# A minibinder on a bacterial toxin 50 domain

The surface this binder covers is formed by two helices and their neighbouring loops, with small and hydrophobic side chains lying beside charged ones. It belongs to a bacterial toxin 50 domain-containing protein from Eubacteriales.

Target sequence: MPQISASTITKKIANGEYSLKLSQQQYDKHRNGTRDYERYKEQRERKGYGPQSRLLINKEESQEIIVKQSGTGIIKIRKDGSPTNIEQITCDRVIGEYYQKGKWVSTNKAAIHHGRRESHLVPIKGSNYD

Starting minibinder, 66 residues: MSKKNKNLSKKQKKILRKIIKRYLEINIALFLMKMDAKELGADPKAVKEIDQIMDPLAKILMLIMD

Co-folded model of the target and the binder:
């Protein structure tokens, strides 16, 4: 199978290397209308980038997605073939928007950024999983 | 207090990891069954029902982790 198995992610969660608990701070950085979102957006714009993706779902919904979908997605792979801490998933509904060429585009795709203490969800353009 | 706190003992952390491991085994099995049902060409309602079973399972873990 050409797909990269998510077994690494589930193993790390099971052994405590990754947490299923949502990071409120990282959620706020991607939630339109928060102070953290505006600060991160300004930082990116000073570097010549567009605004970061924004979530259209609340913390409880984000937490539920991380719990339900961790281990079911596709692991992003580095150039040397090693797995990252980033898992790309497809949700059953639109969960956010990404900014592309001057406009916001709705998406049902997200990246779970797995972490030891907390994890978070970022809407992405992504490619279809299969 | 009535709410779970962040200062779990070493024993409680081990128990929590066991619960999470069992959750992951059940959740992944349900996900794989859903994917197999899609490949079989099963009634879309069956696929949806499997996915809906995963919802309350996730909520149970959220309660335990809280």
């Amino acid at each position: 199978m050409p797909q990269i198995s998510a077994s690494t992610i589930t193993k790390k969660i099971a052994n405590g290397e990754y947490s299923l608990k949502l990071s409120q701070q990282q959620y706020d950085k991607h939630r339109n209308g928060t102070r953290d979102y505006e600060r991160y957006k300004e930082q990116r714009e000073r570097k010549g980038y567009g605004p970061q993706s924004r979530l259209l779902i609340n913390k409880e919904e984000s937490q539920e997605i991380i719990v339900k979908q961790s281990g079911t997605g596709i692991i992003k792979i580095r150039k040397d073939g090693s797995p990252t801490n980033i898992e790309q998933i497809t949700c059953d509904r639109v969960i956010g928007e990404y900014y592309q060429k001057g406009k916001w585009v709705s998406t049902n795709k997200a990246a779970i950024h797995h972490g030891r203490r907390e994890s978070h969800l970022v809407p992405i353009k992504g490619s279809n999983y299969d | 207090m009535s709410k779970k706190n962040k200062n779990l003992s070493k024993k409680q952390k081990k128990i929590l990891r066991k619960i999470i491991k069992r959750y992951l085994e059940i959740n992944i099995a349900l996900f794989l069954m859903k994917m197999d049902a899609k490949e079989l060409g099963a009634d879309p309602k069956a696929v949806k029902e499997i996915d809906q079973i995963m919802d309350p399972l996730a909520k149970i873990l959220m309660l335990i982790m809280d």

Every structure and every effect on binding described here is computed rather than measured.

On the binder's first helix, L24 rests against target T10, I13 and A14, while Y23 and N27 hydrogen-bond to the backbone of target V67 and K68, respectively. On its second helix, A58, L61 and M62 gather around target V67, and D51 and D55 form salt bridges with target K68.

Each round makes several replacements in the template, the best design so far, which changes only when a variant outperforms it. Residues belong to the binder unless marked as the target's.

## The surface around target V67 and K68

Round 1 makes I28H/M54K/M62I. I28 lies against target T10 and G71, M54 against target K68, and M62 across target Q63, E64 and V67. The variant's predicted grip on the target loosens. I62 keeps the same partners, but H28 has no stable contact and K54 only grazes target K68. The binder shifts, losing the N27 hydrogen bond and the contact of F31 with target T72, which probably contributes to the decline.

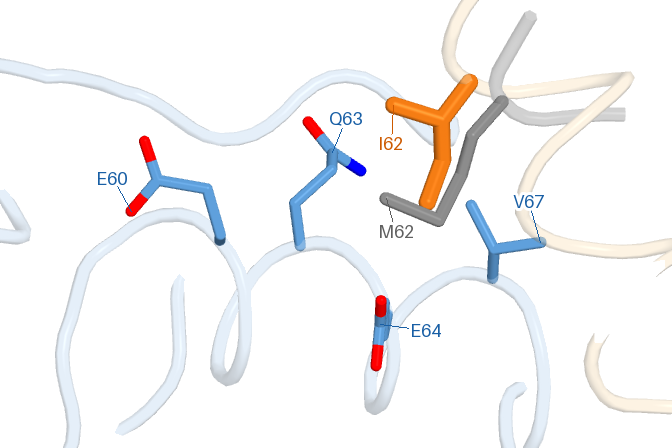
M62I beside target E60, Q63, E64 and V67, with the old side chain in gray, the new one in orange and target residues in blue. Here and below, any dashes link polar atoms that lie close in one sampled model; the text counts only contacts that most of the models share.

Round 2, K38F/D51V/M54D, replaces a lysine with no lasting target contact and two partners of target K68. Predicted recognition of the target is far poorer, and no reliable binding mode emerges. Removing the D51 salt bridge while putting a charge in place of methionine packing may be responsible.

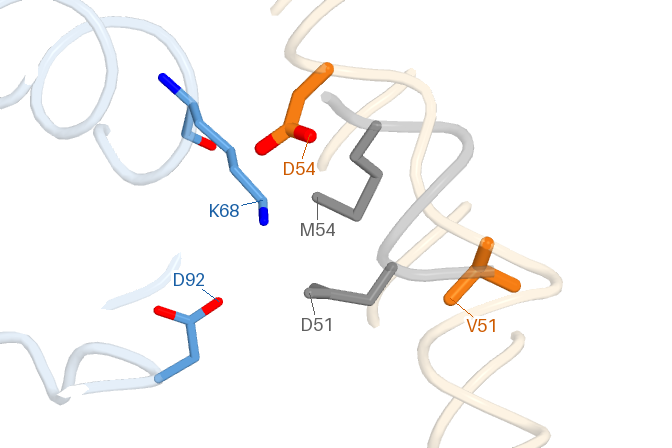
M54D and D51V near target K68 and D92, overlaid on the template's pose.

In round 3, R17D/K21F/D51Y changes R17, which skims target A14, N15 and G16, and K21, which leans on target A14, along with the salt-bridging D51. With these replacements, predicted binding goes down. D17 makes no stable contact, and F21 stays on target A14. Y51 lies against target K68 and hydrogen-bonds to target Q69, perhaps a poor exchange for an ion pair.

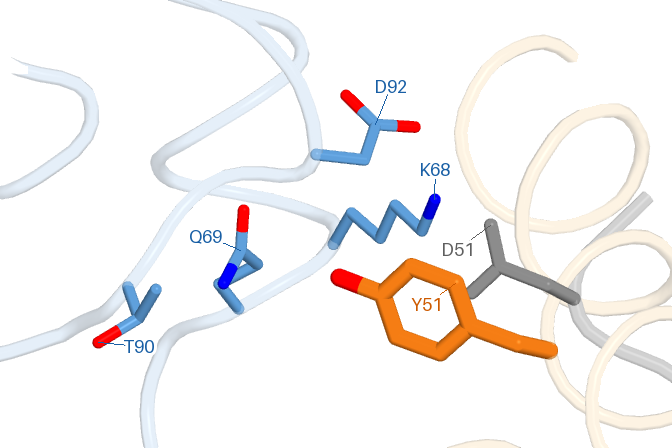
D51Y with target K68, Q69, T90 and D92.

Round 4 tries Y23F/D51E/M65E, where Y23 bonds to the backbone of target V67, D51 pairs with target K68, and M65 touches target L20. Modelling gives greatly impaired binding, with no dependable placement of the binder. Phenylalanine lacks tyrosine's hydrogen-bonding hydroxyl, and glutamate is a poor partner for leucine, so either change could be costly.

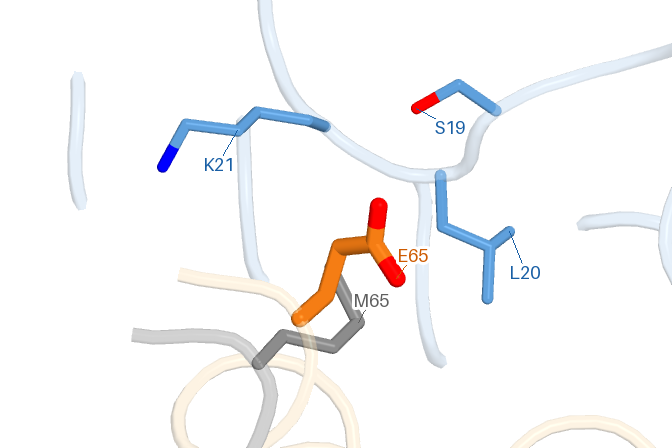
M65E near target S19, L20 and K21, superimposed on the template's pose.

## Target T10 and the neighbouring helix

Round 5 introduces N7K/I28L/L32H/M54R. N7 and L32 have no regular partners on the target, whereas I28 meets target T10 and G71 and M54 meets target K68. The predicted grip tightens, and this variant becomes the template. L28 stays on target T10, while K7 and H32 remain unengaged. R54 lies along target K68 and adds a hydrogen bond to its backbone. That bond plausibly outweighs the closeness of two positive charges, although no single replacement can be credited.

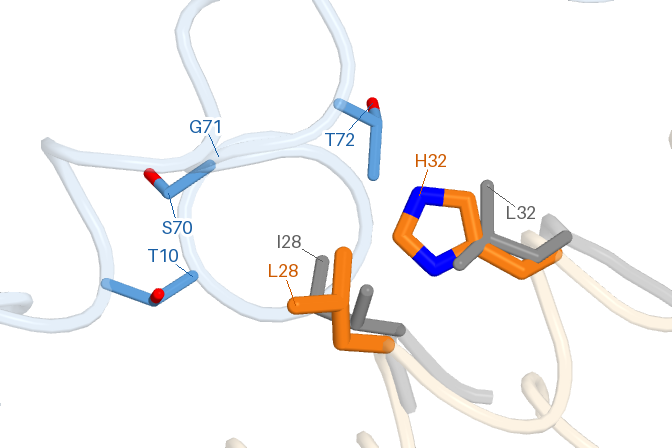
I28L and L32H with target T10, S70, G71 and T72.

Round 6 makes M1N/D55E/M62S. In the new template, M1 touches target Q63, D55 pairs with target K68 near target E64, and M62 spans target Q63, E64 and V67. Recognition is predicted to be much poorer. N1 disengages and the short S62 scarcely reaches its partners, suggesting that lost methionine packing matters. E55 keeps the salt bridge but approaches another acid, target D92.

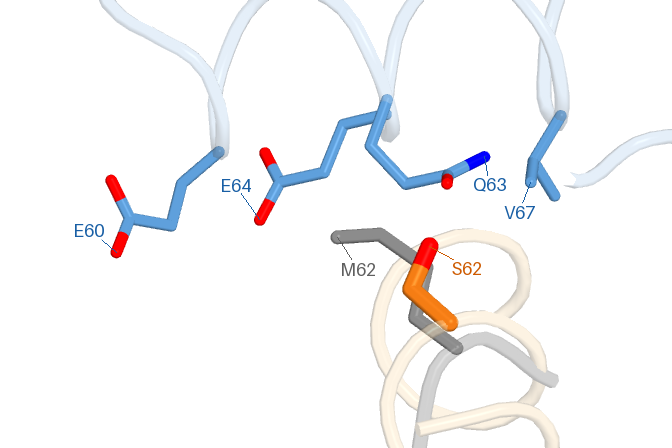
M62S facing target E60, Q63, E64 and V67.

Round 7, R17Q/I20K/K21Q/N27E, is confined to the first helix. R17 brushes target A14 to G16, I20 brushes target I13 and L20, K21 rests on target A14, and N27 bonds to the backbone of target K68. Computed binding drops sharply, leaving the complex without a well-defined arrangement. One possible cause is that glutamate cannot donate a hydrogen bond as the asparagine amide can.

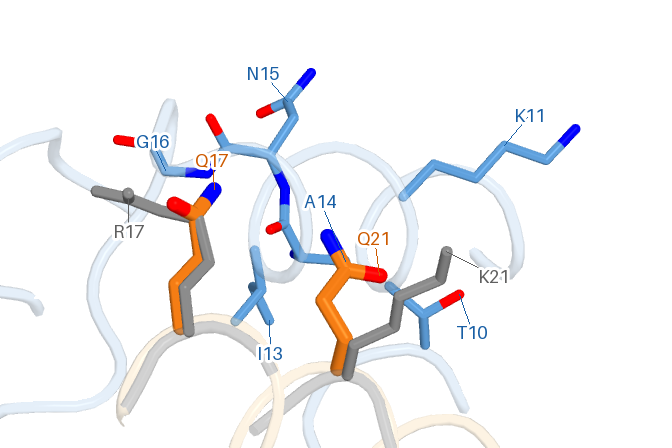
R17Q and K21Q near target I13, A14, N15 and G16, overlaid on the template's pose.

In round 8, M1N/S2L/L28E replaces M1 on target Q63, the unengaged S2, and L28 on target T10. The model indicates impaired binding. Neither N1 nor L2 holds the target, E28 only skims target T10, and D51 comes near the like-charged target D92. A carboxylate is probably a poor substitute for leucine's nonpolar packing, though the lost M1 contact may also count.

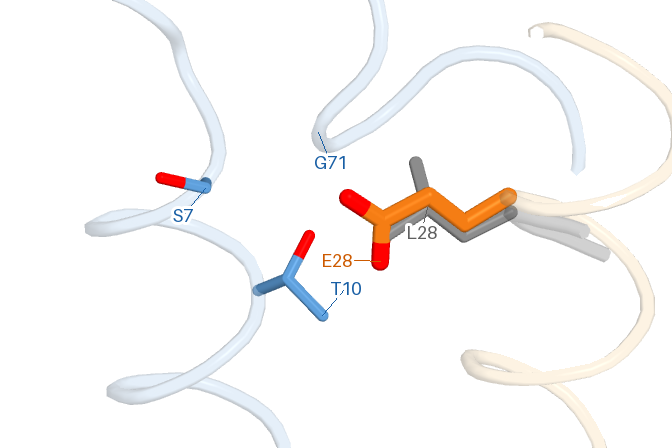
L28E with target S7, T10 and G71.

## The target backbone and the patch around target V67

Round 9 makes N27Y/R54Y/M62S/M65W. N27 and R54 both bond to the backbone of target K68, M62 covers target Q63, E64 and V67, and M65 lies on target L20 and K21. The predicted grip loosens greatly, and no trustworthy pose is found. Bulky rings may fit badly where the backbone bonds form, and serine again shortens position 62.

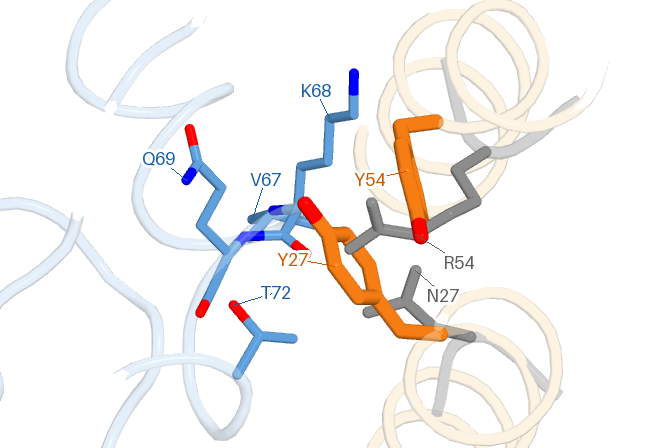
N27Y and R54Y near target V67, K68, Q69 and T72, placed on the template's pose.

Round 10, N27D/L61V/M62K, changes the same backbone-binding asparagine and two residues that meet target V67. Modelled recognition is far poorer, and the binder's position is uncertain. Charges in place of a neutral amide and a hydrophobic side chain are plausible causes.

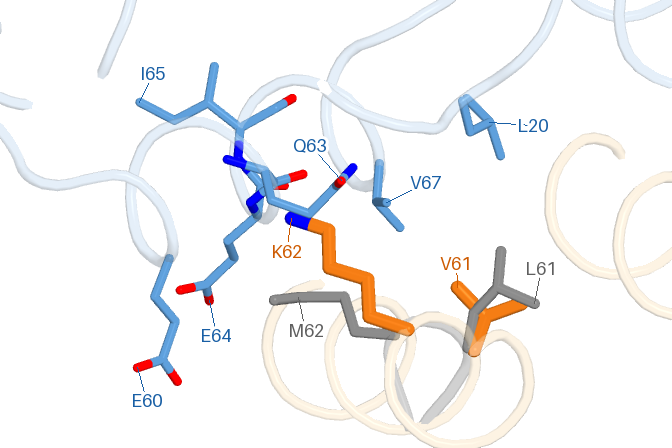
M62K and L61V near target L20, Q63, E64 and V67, overlaid on the template's pose.

Round 11 combines I20T/N27E/F31W/D55E. I20 lightly touches target I13 and L20, F31 sits on target T72, and N27 and D55 engage the backbone and charge of target K68, respectively. With this set, predicted binding goes down steeply. There is no reliable structure to interpret, but the loss of the N27 amide is again a suspect.

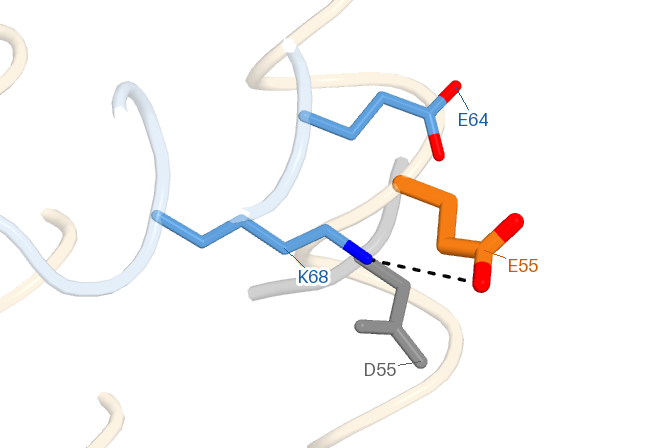
D55E with target E64 and K68.

In round 12, L28R/L61V/M62A alters the leucine on target T10 and the pair against target V67. The calculation returns severely impaired binding. V61 still meets target V67, but A62 hardly reaches the surface and R28 finds no stable partner. The N27 hydrogen bond, F31 packing and D51 salt bridge all disappear. New contacts, including a backbone hydrogen bond from M65 to target K21, apparently cannot compensate.

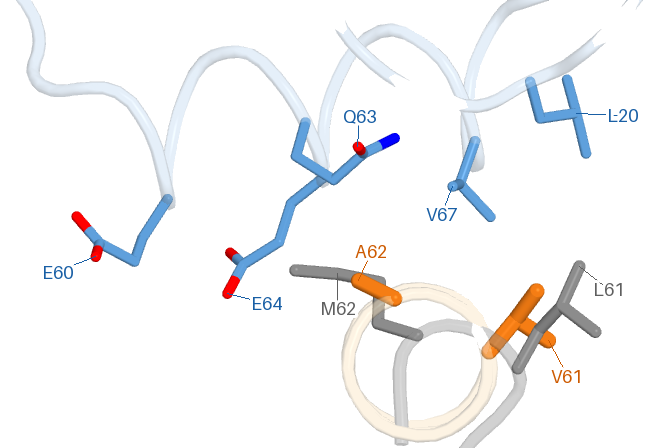
M62A and L61V with target L20, Q63, E64 and V67.

Round 13 makes K21V/N27W/F31S/M62H, replacing the partners of target A14, the target K68 backbone, target T72 and the patch around target V67, in that order. The modelled grip loosens drastically, and no convincing pose results. With hydrogen bonding and packing altered across the interface, the cause cannot be localized.

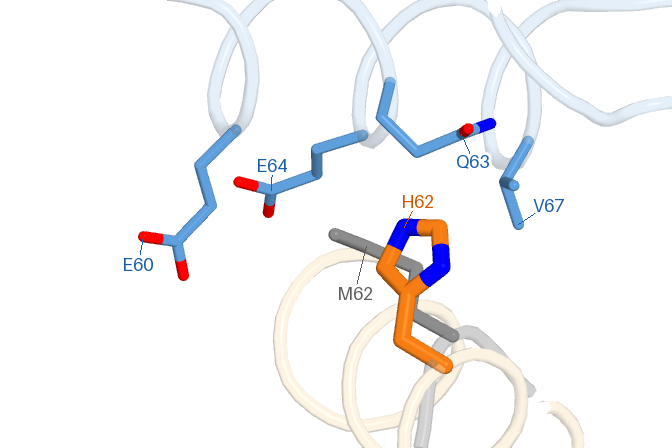
M62H near target E60, Q63, E64 and V67, superimposed on the template's pose.

## The charges near target K68 and the rim at target A14

Round 14 introduces I20T/K34M/D55T. I20 grazes target I13 and L20, K34 has no lasting contact, and D55 pairs with target K68 close to target E64. Predicted recognition is better, and all three replacements enter the template. T20 and M34 engage the target as little as their predecessors. T55 hydrogen-bonds to target K68, D51 gains a backbone hydrogen bond with that lysine while nearing target D92, and A58 settles against target V67. Neutral threonine may help by holding the lysine without repelling target E64, though its effect is not isolated.

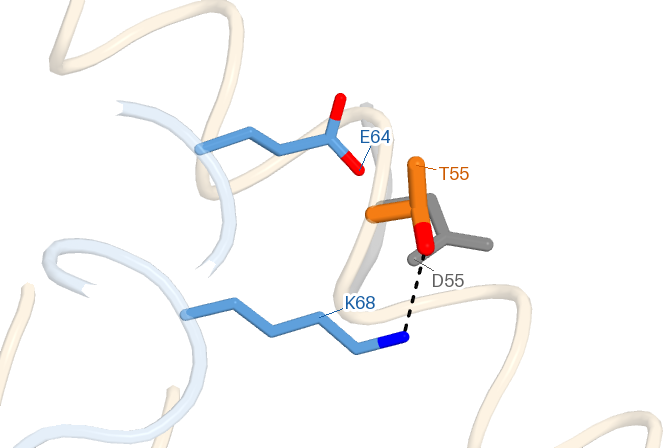
D55T beside target E64 and K68.

Round 15 tries R17N/F31L/D51G/R54F. R17 now rests on target N15 and F31 on target T72, while D51 and R54 both hold target K68. If these replacements are made, expected binding falls a long way. The binder adopts a different pose, with L31 on target Q63, E64 and V67, F54 on target L20 and V67, and N17 and G51 unengaged. The polar bonds to target K68 may therefore help set the binder's orientation.

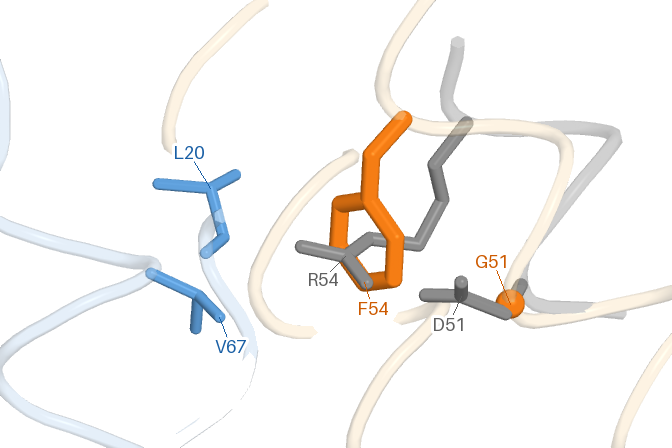
R54F and D51G with target L20 and V67, the template overlaid on the variant's pose.

Round 16, S2T/K21A/D43N, changes two loop residues without stable target contacts and the lysine on target A14. Modelling shows essentially unaltered binding, so the template is retained. A21 still touches target A14, suggesting that this contact needs neither lysine's length nor its charge.

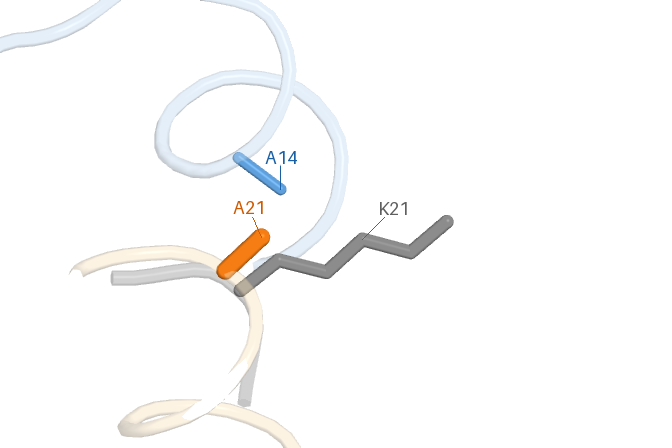
K21A against target A14.

## Along the target helix from Q63 to Q69

Round 17 makes N27F/L28A/R54M/K59L. N27 and R54 bond to the backbone of target K68, L28 meets target T10, and K59 skims target E64. The predicted grip loosens markedly. F27 lies on target V67 and K68 and M54 on target K68, but neither side chain can supply the former hydrogen bonds. A28 only brushes target T72, and L59 is unengaged. The binder shifts, gaining contacts with target Q69 and D92 while Y23 leaves target V67. Nonpolar contact seems unable to stand in for directional bonds here.

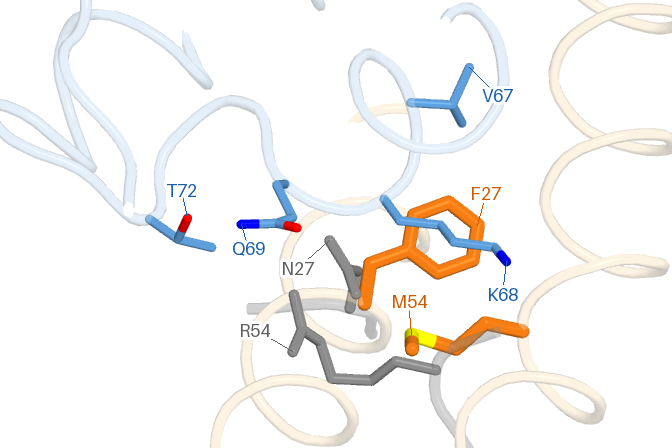
R54M and N27F with target V67, K68, Q69 and T72.

In round 18, R54Y/T55N/A58D/M62R replaces two hydrogen-bond partners of target K68, the alanine against target V67 and K68, and the methionine across target Q63, E64 and V67. Computed recognition is far poorer, with no dependable binding geometry. Charged groups at two packing positions may compound the loss of arginine.

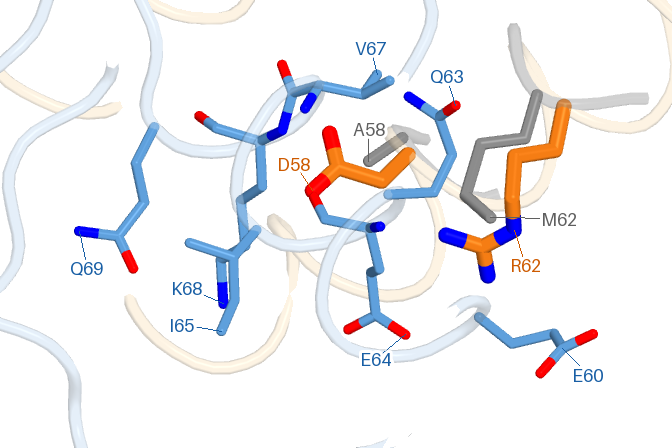
M62R and A58D near target Q63, E64, V67 and K68, placed on the template's pose.

Round 19 makes R17P/A58L/L61F, where R17 touches target N15, A58 target V67 and K68, and L61 target V67. Predicted binding goes down. P17 grazes target A14, L58 meets target E64 and K68, and F61 reaches target L20 as well as V67. The D51 and T55 hydrogen bonds to target K68 are lost, as is the M65 contact with target L20. The larger side chains may displace their neighbours, and proline may strain the first helix.

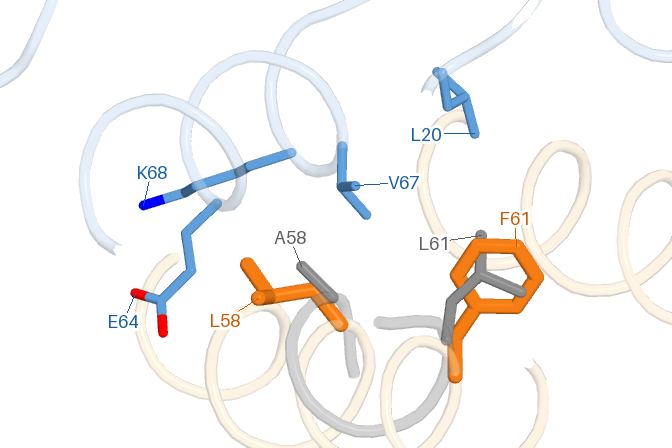
A58L and L61F with target L20, E64, V67 and K68.

## The interface as a whole

The best design is the round 14 variant, carrying N7K/I20T/I28L/L32H/K34M/M54R/D55T. It is predicted to bind far better than the starting design, and its interface is modelled with confidence.

Final sequence: MSKKNKKLSKKQKKILRKITKRYLEINLALFHMMMDAKELGADPKAVKEIDQIRTPLAKILMLIMD

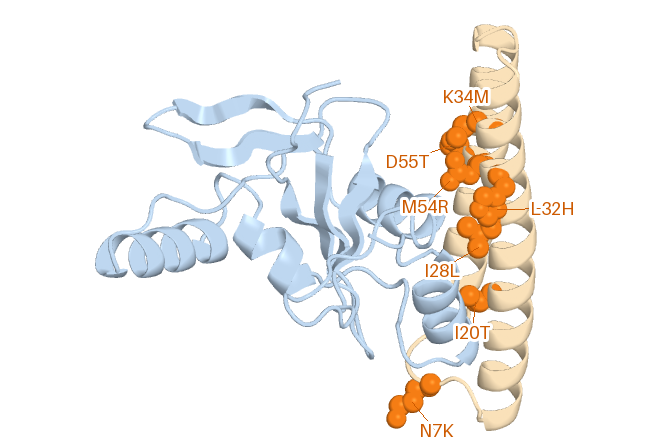
The final complex, with the target in pale blue, the binder in pale orange and side chains that differ from the start as orange spheres.

Because replacements always come in groups, preferences at single positions remain inferences. The predictions favor a binder that surrounds target K68 with polar partners: asparagine at 27 and arginine at 54 for its backbone, aspartate at 51 for its charge, and a neutral hydrogen-bonding threonine at 55. Around target V67 they favor tyrosine at 23, a small alanine at 58, leucine at 61 and a long, uncharged methionine at 62.

Hydrophobic packing completes the interface, with L24 and L28 at target T10, F31 on target T72 and M65 on target L20, while position 21 tolerates alanine. The changes to avoid, on these predictions, are acids or aromatic rings at 27, charges at 28, loss of the aspartate at 51, bulk or charge at 58, and short or charged side chains at 62.